# Designing a minibinder against a YCII-related domain

The target is a bacterial YCII-related domain-containing protein, and the sequence used here may be a single domain of it.

Target sequence: MTRPTFLYVLRLAANLQQDSAWTDRERGLVGAHFQYLKAATEAGQVLLAGRTNEPLDKTFGLVIFEADDESAARRFMEGDPAVKAGVMLATLHPYAVALKR

Starting design, a helical minibinder of 92 residues: SELERELVEVLVELYNNVREENPEKLEEAAELVAEVREALASGKPAEDKLKIIRRILRKYGSMFNYEQEEYLGYIMYLLLKMVEEEEEAAAQ

Predicted starting complex, target first:
């Protein structure tokens, strides 16, 4: 039996939608966010993670992952360093993978 | 330290990624790794190491693809944590 699938959608906090607002701190938190998702992908919990190739004020990320229930899924999303620190705002959605290669 | 050990591990991961994804840049990746390791071993305060390593990362910045830039961000994250740890220790 596979665990339920969820999606969280990420957008940059409003104050970071301009390049001039970025410091080492925000770049570091995005790096930590990447490592969080890389580890979860290697562990099999994250099925796919990526972001649109768009300007900072339009770009968004998607994380498709498995968790035992919505409570566990929310803990995983809120454990993301970028979400925890408020660099990215996230919304959580139950999800169904209809097609993949 | 634990953070320095993790930083060295991330440098190895970056080097291996360059070897796999854009091996024509491998010599530059090796130079970057060597310079960062030298700065880490310098005995300087973490704040000074951060400044030095930031310059090193910028020196090689044009070689990096999207994924490789995220490794650089994580290196900066670990350095900022090292600074925080030294500041906290000094305040005690």
């Amino acid at each position: 039996m596979t665990r339920p699938t969820f999606l969280y959608v990420l957008r940059l906090a409003a104050n970071l939608q301009q390049d001039s607002a970025w410091t080492d701190r925000e770049r570091g938190l995005v790096g930590a966010h990447f490592q969080y998702l890389k580890a979860a992908t290697e562990a099999g919990q994250v099925l796919l993670a990526g972001r649109t190739n768009e300007p900072l004020d339009k770009t968004f990320g998607l994380v498709i992952f498995e968790a035992d229930d919505e409570s566990a899924a929310r803990r995983f999303m809120e454990g993301d360093p970028a979400v925890k620190a408020g660099v990215m705002l996230a919304t959580l959605h139950p999800y169904a993978v209809a097609l993949k290669r | 330290s634990e953070l320095e050990r993790e930083l060295v591990e991330v440098l190895v991961e970056l080097y291996n990624n360059v070897r796999e994804e854009n091996p024509e840049k491998l010599e530059e990746a090796a130079e970057l790794v060597a310079e960062v390791r030298e700065a880490l071993a310098s005995g300087k305060p973490a704040e000074d190491k951060l400044k030095i390593i930031r310059r090193i990362l910028r020196k090689y910045g044009s070689m990096f693809n999207y994924e490789q830039e995220e490794y650089l961000g994580y290196i900066m994250y670990l350095l900022l944590k090292m600074v925080e740890e030294e500041e906290e220790a000094a305040a005690q």

The site is a mostly helical stretch of the target from D24 to K38, together with R51 on a strand. It offers charged side chains, the aromatic ring of F34, and the small residues G28, G31 and A32. All structures and binding outcomes described here are computed predictions, not measurements.

Each candidate makes one substitution in the running best, which at first is the starting design.

## Helix 4 and the helix 1 flank

Within the binder, Y74->S on helix 4 greatly decreases predicted affinity. The tyrosine lies across target G31, A32 and Q35, and with serine the binder can no longer be placed with confidence. Glycine and alanine leave a shallow surface that a ring can cover but serine probably cannot reach.

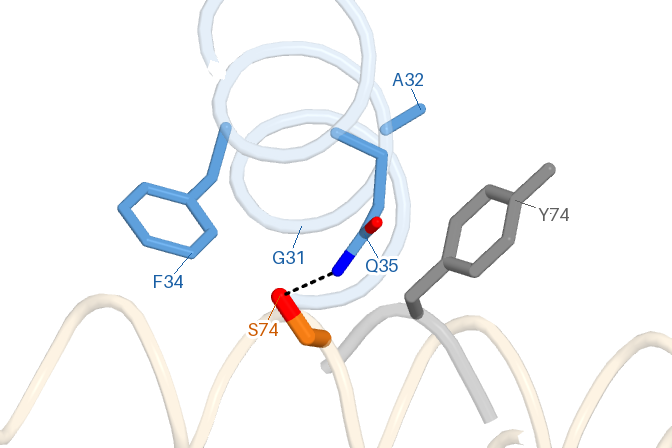
Y74->S, with the old side chain in gray, the new one in orange, and target G31, A32, F34 and Q35 in blue. Each close-up shows one of several predicted models, with close polar atoms joined by dashes; only those that persist from model to model count as bonds in the text.

Following K81->S, farther along helix 4, predicted binding is reduced. Neither lysine nor serine keeps a steady hold on the target, so the contacts do not explain the loss.

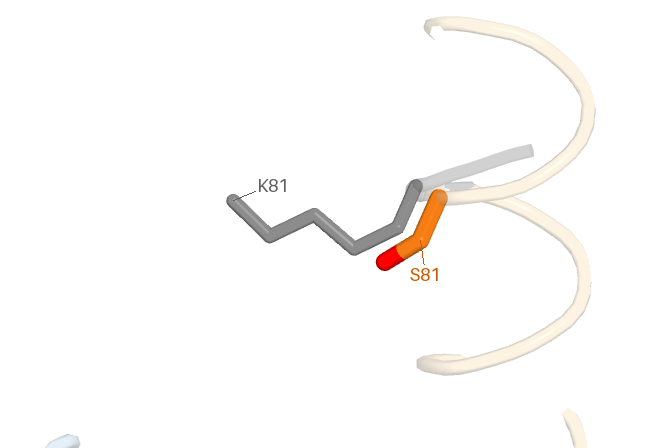
K81->S, with no target residue near enough to be drawn.

The E13->K candidate, altered on helix 1, is predicted to bind far less strongly than the running best. The glutamate only grazes target Q35 and K38, yet with lysine no reliable complex emerges. A likely cause is repulsion between the new positive charge and target K38.

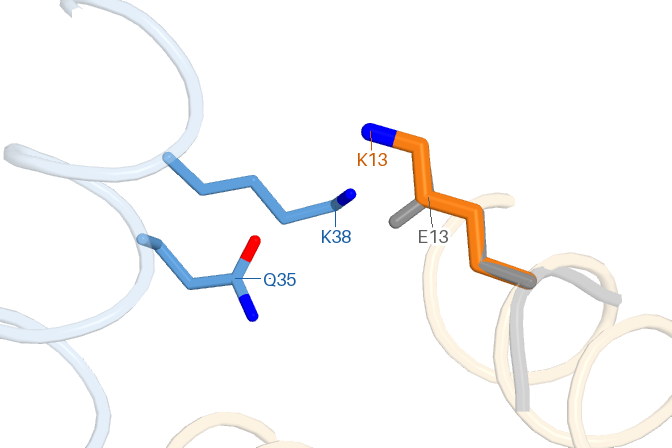
E13->K beside target Q35 and K38.

Carrying E67->D on helix 4, the binder is expected to bind worse than the running best. Glutamate rests against target F34, whereas aspartate makes no lasting contact. The charge is unchanged, which suggests that the extra methylene of glutamate is needed to reach the ring.

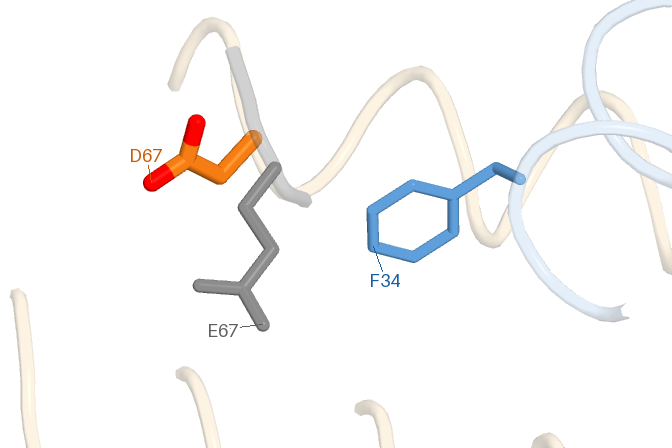
E67->D beside target F34.

## Around target D24

R54->L, on helix 3, sharply decreases the binder's computed affinity. Arginine packs against target D24 and forms a salt bridge with it, while the leucine candidate has no dependable docked position. Leucine is shorter and uncharged, so it presumably deprives the carboxylate of a partner.

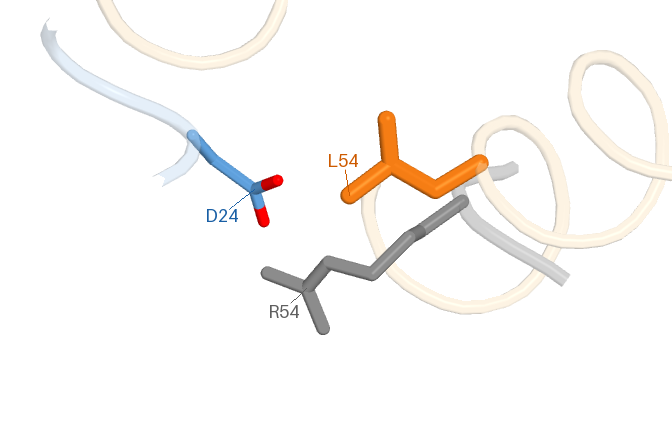
R54->L beside target D24.

After M76->R on helix 4, modelled binding is reduced. Methionine touches target D24. Arginine keeps that contact, adds a salt bridge to it and reaches target R27, but binder Y77 loses its packing against target L29. That loss, or the closeness of two positive side chains, may outweigh the new ion pair.

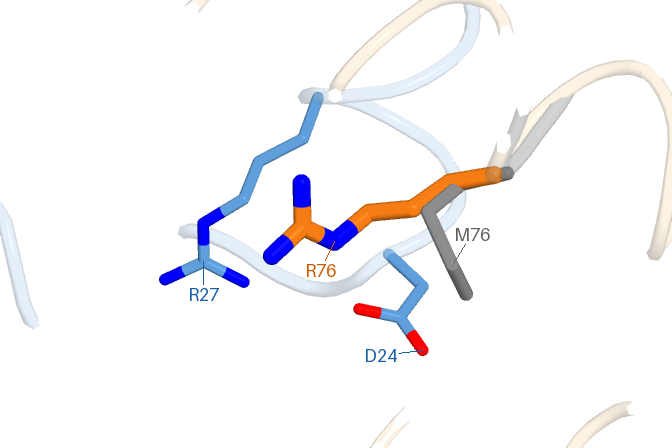
M76->R beside target D24 and R27.

The L80->A candidate is predicted to bind much less strongly than the running best. Leucine, a turn along helix 4 from position 76, also leans on target D24, and with alanine the binding arrangement becomes uncertain. Nonpolar bulk appears useful here even though the residue it meets is charged.

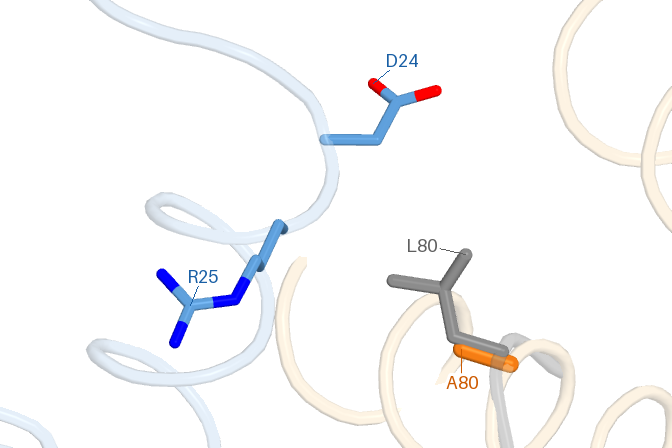
L80->A beside target D24 and R25.

## Along the target helix

With Y77->F on helix 4, the binder is expected to bind about as well as the running best. Both rings cover target G28, L29 and A32, so the hydroxyl seems to add little. The substitution is not carried forward.

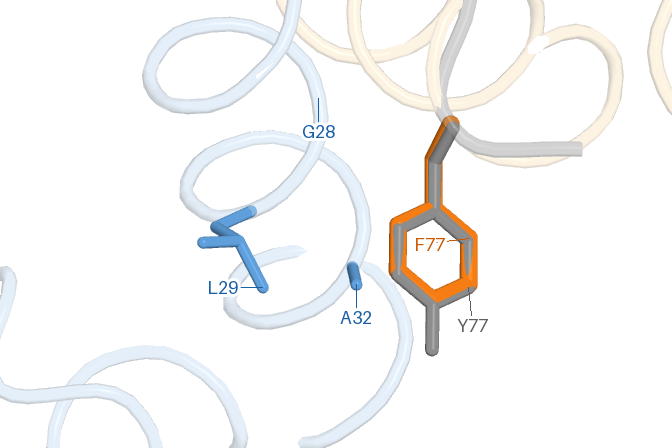
Y77->F beside target G28, L29 and A32.

Y74->V greatly lowers predicted affinity. Where tyrosine spans target G31, A32 and Q35, valine leaves the binder without a convincing fit. Taken with the serine result, this suggests that a small side chain, polar or hydrophobic, cannot stand in for the long, flat ring.

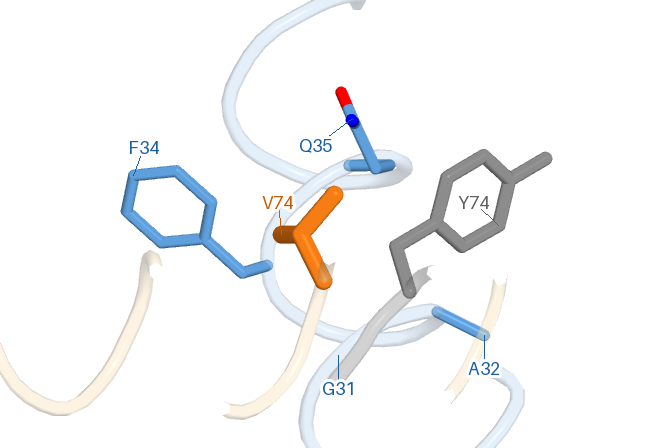
Y74->V beside target G31, A32, F34 and Q35.

Following M76->V, computed binding is reduced. Valine meets target D24 just as methionine does, so no lost partner accounts for the result. The smaller side chain may fill the space less well.

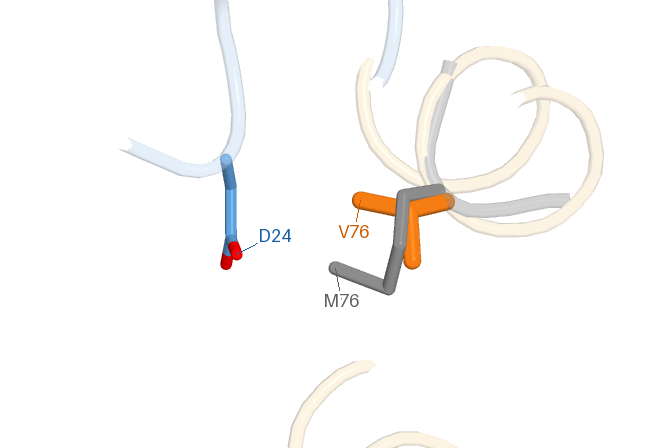
M76->V beside target D24.

The E70->Q candidate, changed on helix 4, is predicted to bind more strongly than the running best. Both side chains lie against target F34, and the gain comes even though binder Y66 loses its hydrogen bond to target R51. Glutamine keeps the length of glutamate without its charge, and is plausibly easier to bury beside an aromatic ring. This candidate becomes the running best.

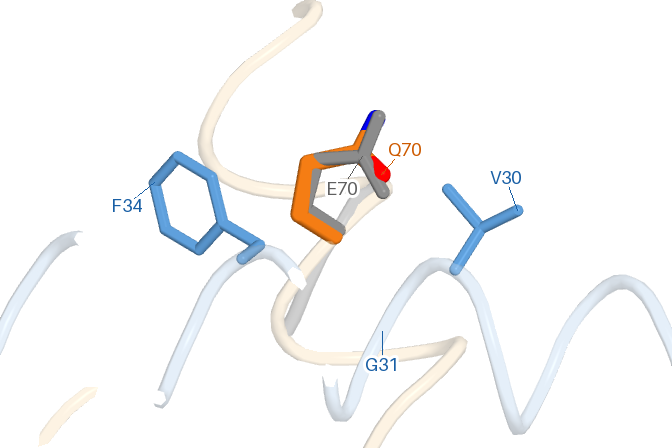
E70->Q beside target V30, G31 and F34.

## The two ends of the site

Carrying E13->L, the binder is expected to bind much like the running best, which now contains Q70. Leucine, like glutamate, only brushes target Q35 and K38, while binder Y71 picks up packing against target F34 and Q35. Tolerance of a neutral residue suggests that lysine's positive charge, more than the loss of the acid, caused the earlier drop. The binder keeps E13.

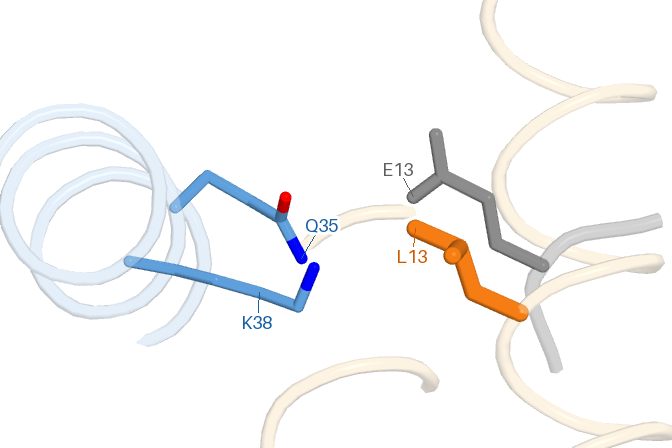
E13->L beside target Q35 and K38.

In the Q70 background, L80->A decreases predicted affinity. Alanine fails to maintain leucine's contact with target D24, and binder M76 loses its own contact with that residue. The penalty is milder than before, but both results suggest that leucine helps seat this end of helix 4.

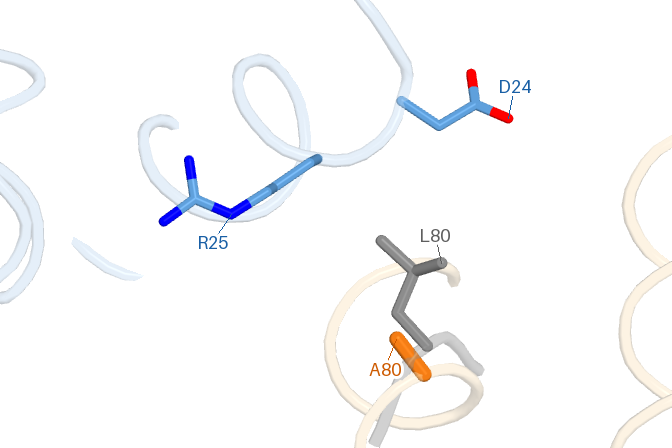
L80->A beside target D24 and R25.

Following R54->S, modelled binding is reduced. Serine forms a hydrogen bond to target D24 in place of arginine's salt bridge and packing. A small polar group apparently makes up for only part of what the long, charged side chain supplies. Leucine's larger penalty fits this reading, although it arose in a different background.

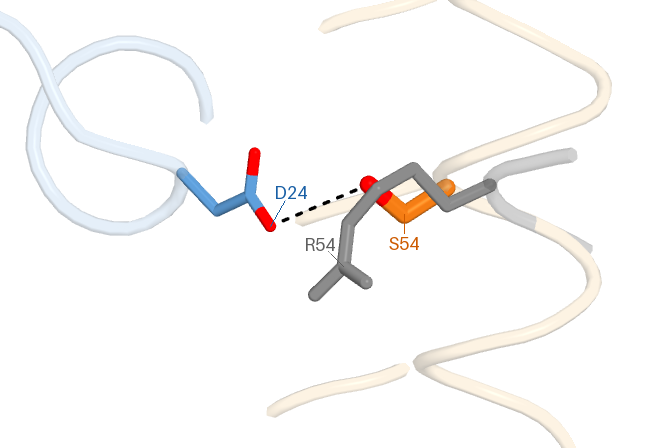
R54->S beside target D24.

## The central face of helix 4

The Y74->W candidate is predicted to bind far less strongly than the running best. Tyrosine's fit over target G31, A32 and Q35 gives way to a complex that cannot be modelled reliably. Tryptophan is aromatic but wider, and it lacks the hydroxyl. Since serine and valine also fare badly, the position seems to need something close to tyrosine's size and shape.

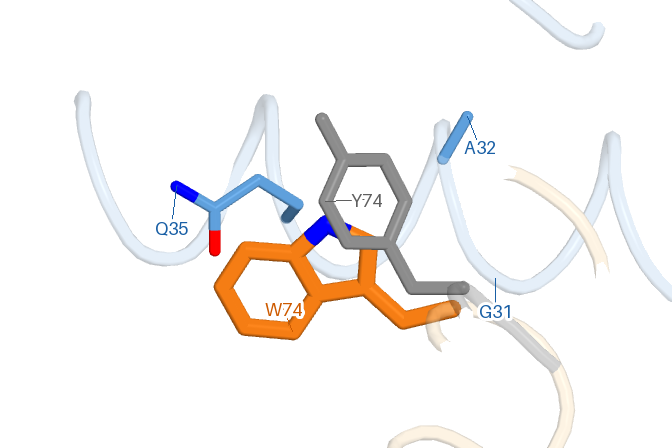
Y74->W beside target G31, A32 and Q35.

With G73->V, the binder is expected to bind much worse than the running best. Glycine sits in glancing contact with target R27, G28 and G31, and valine yields no trustworthy placement. The helices probably approach too closely here to admit a branched side chain, so a position with little contact can still be tightly constrained.

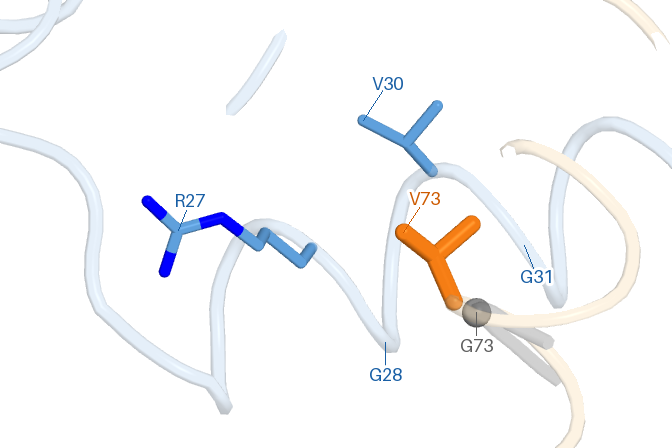
G73->V beside target R27, G28, V30 and G31.

Y71->F leaves predicted affinity essentially unaltered. In the running best this tyrosine rests against target K38, and phenylalanine does the same. As at binder position 77, the ring appears to matter more than the hydroxyl. Tyrosine is retained.

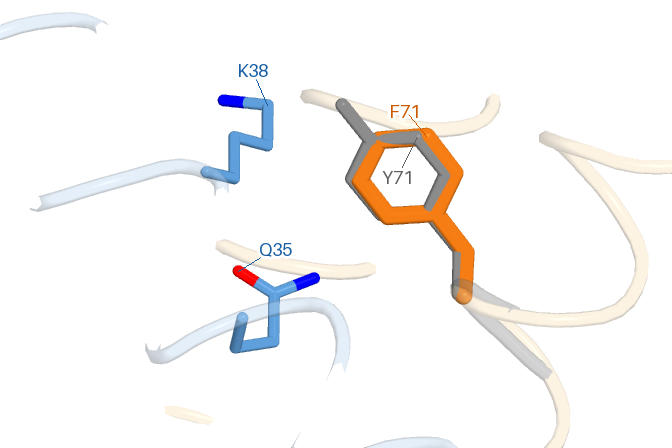
Y71->F beside target Q35 and K38.

Following M76->I, computed binding is enhanced. Isoleucine preserves methionine's contact with target D24, and binder Y71 gains packing against target F34. Isoleucine is less flexible than methionine, larger than valine and free of arginine's charge, so it may settle the helix more snugly. That comparison is tentative, because valine and arginine were tried before E70->Q. The substitution is kept.

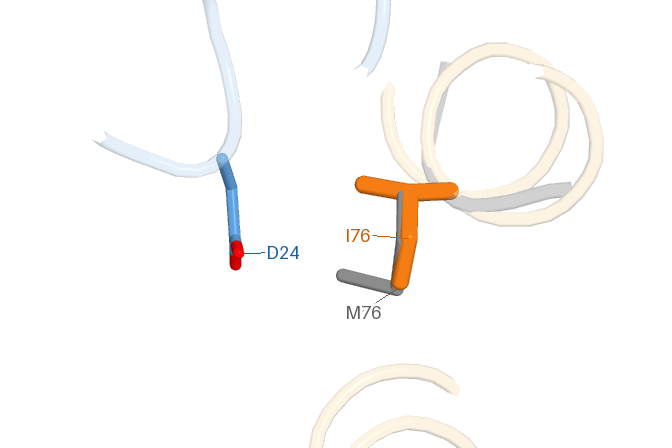
M76->I beside target D24.

## The whole interface

The best design overall combines E70->Q and M76->I. It is predicted to bind far better than the starting design, and its interface is modelled with confidence.

Final sequence: SELERELVEVLVELYNNVREENPEKLEEAAELVAEVREALASGKPAEDKLKIIRRILRKYGSMFNYEQEQYLGYIIYLLLKMVEEEEEAAAQ

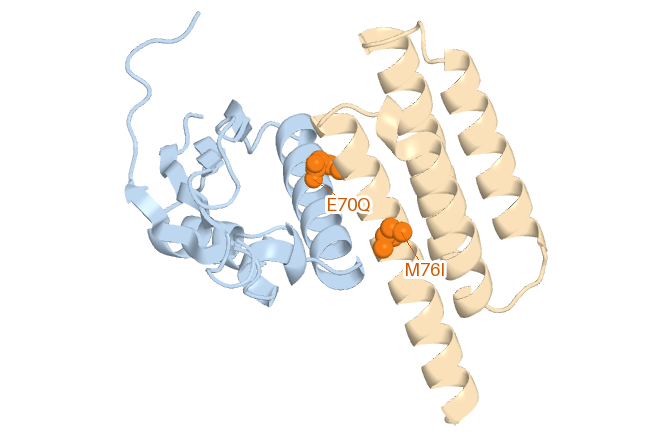
The final complex, with the target in pale blue, the binder in pale orange, and the side chains from E70->Q and M76->I as orange spheres.

Against this target, the predictions favor a binder helix that lays aromatic rings over the small residues of the target helix. Binder Y74 covers target G31, A32 and Q35, and accepts none of the replacements tried. Tyrosine or phenylalanine serves at binder positions 71 and 77, while glycine at 73 appears to allow close approach.

Around target D24, the favored binder residues are arginine at 54 for the salt bridge, with isoleucine at 76 and leucine at 80 for packing. Beside target F34, the predictions prefer neutral glutamine at binder position 70 and the reach of glutamate at 67. At the edges of the final model, binder Y66 lies against target R51, and binder E13 forms a salt bridge with target K38, although leucine was tolerated there.

In the binder, the predictions argue against a positive charge at 13 or 76, shorter side chains at 54, 67, 74 or 80, valine at 76, and added bulk at 73 or 74. They also favor keeping lysine over serine at 81, although it makes no steady contact with the target.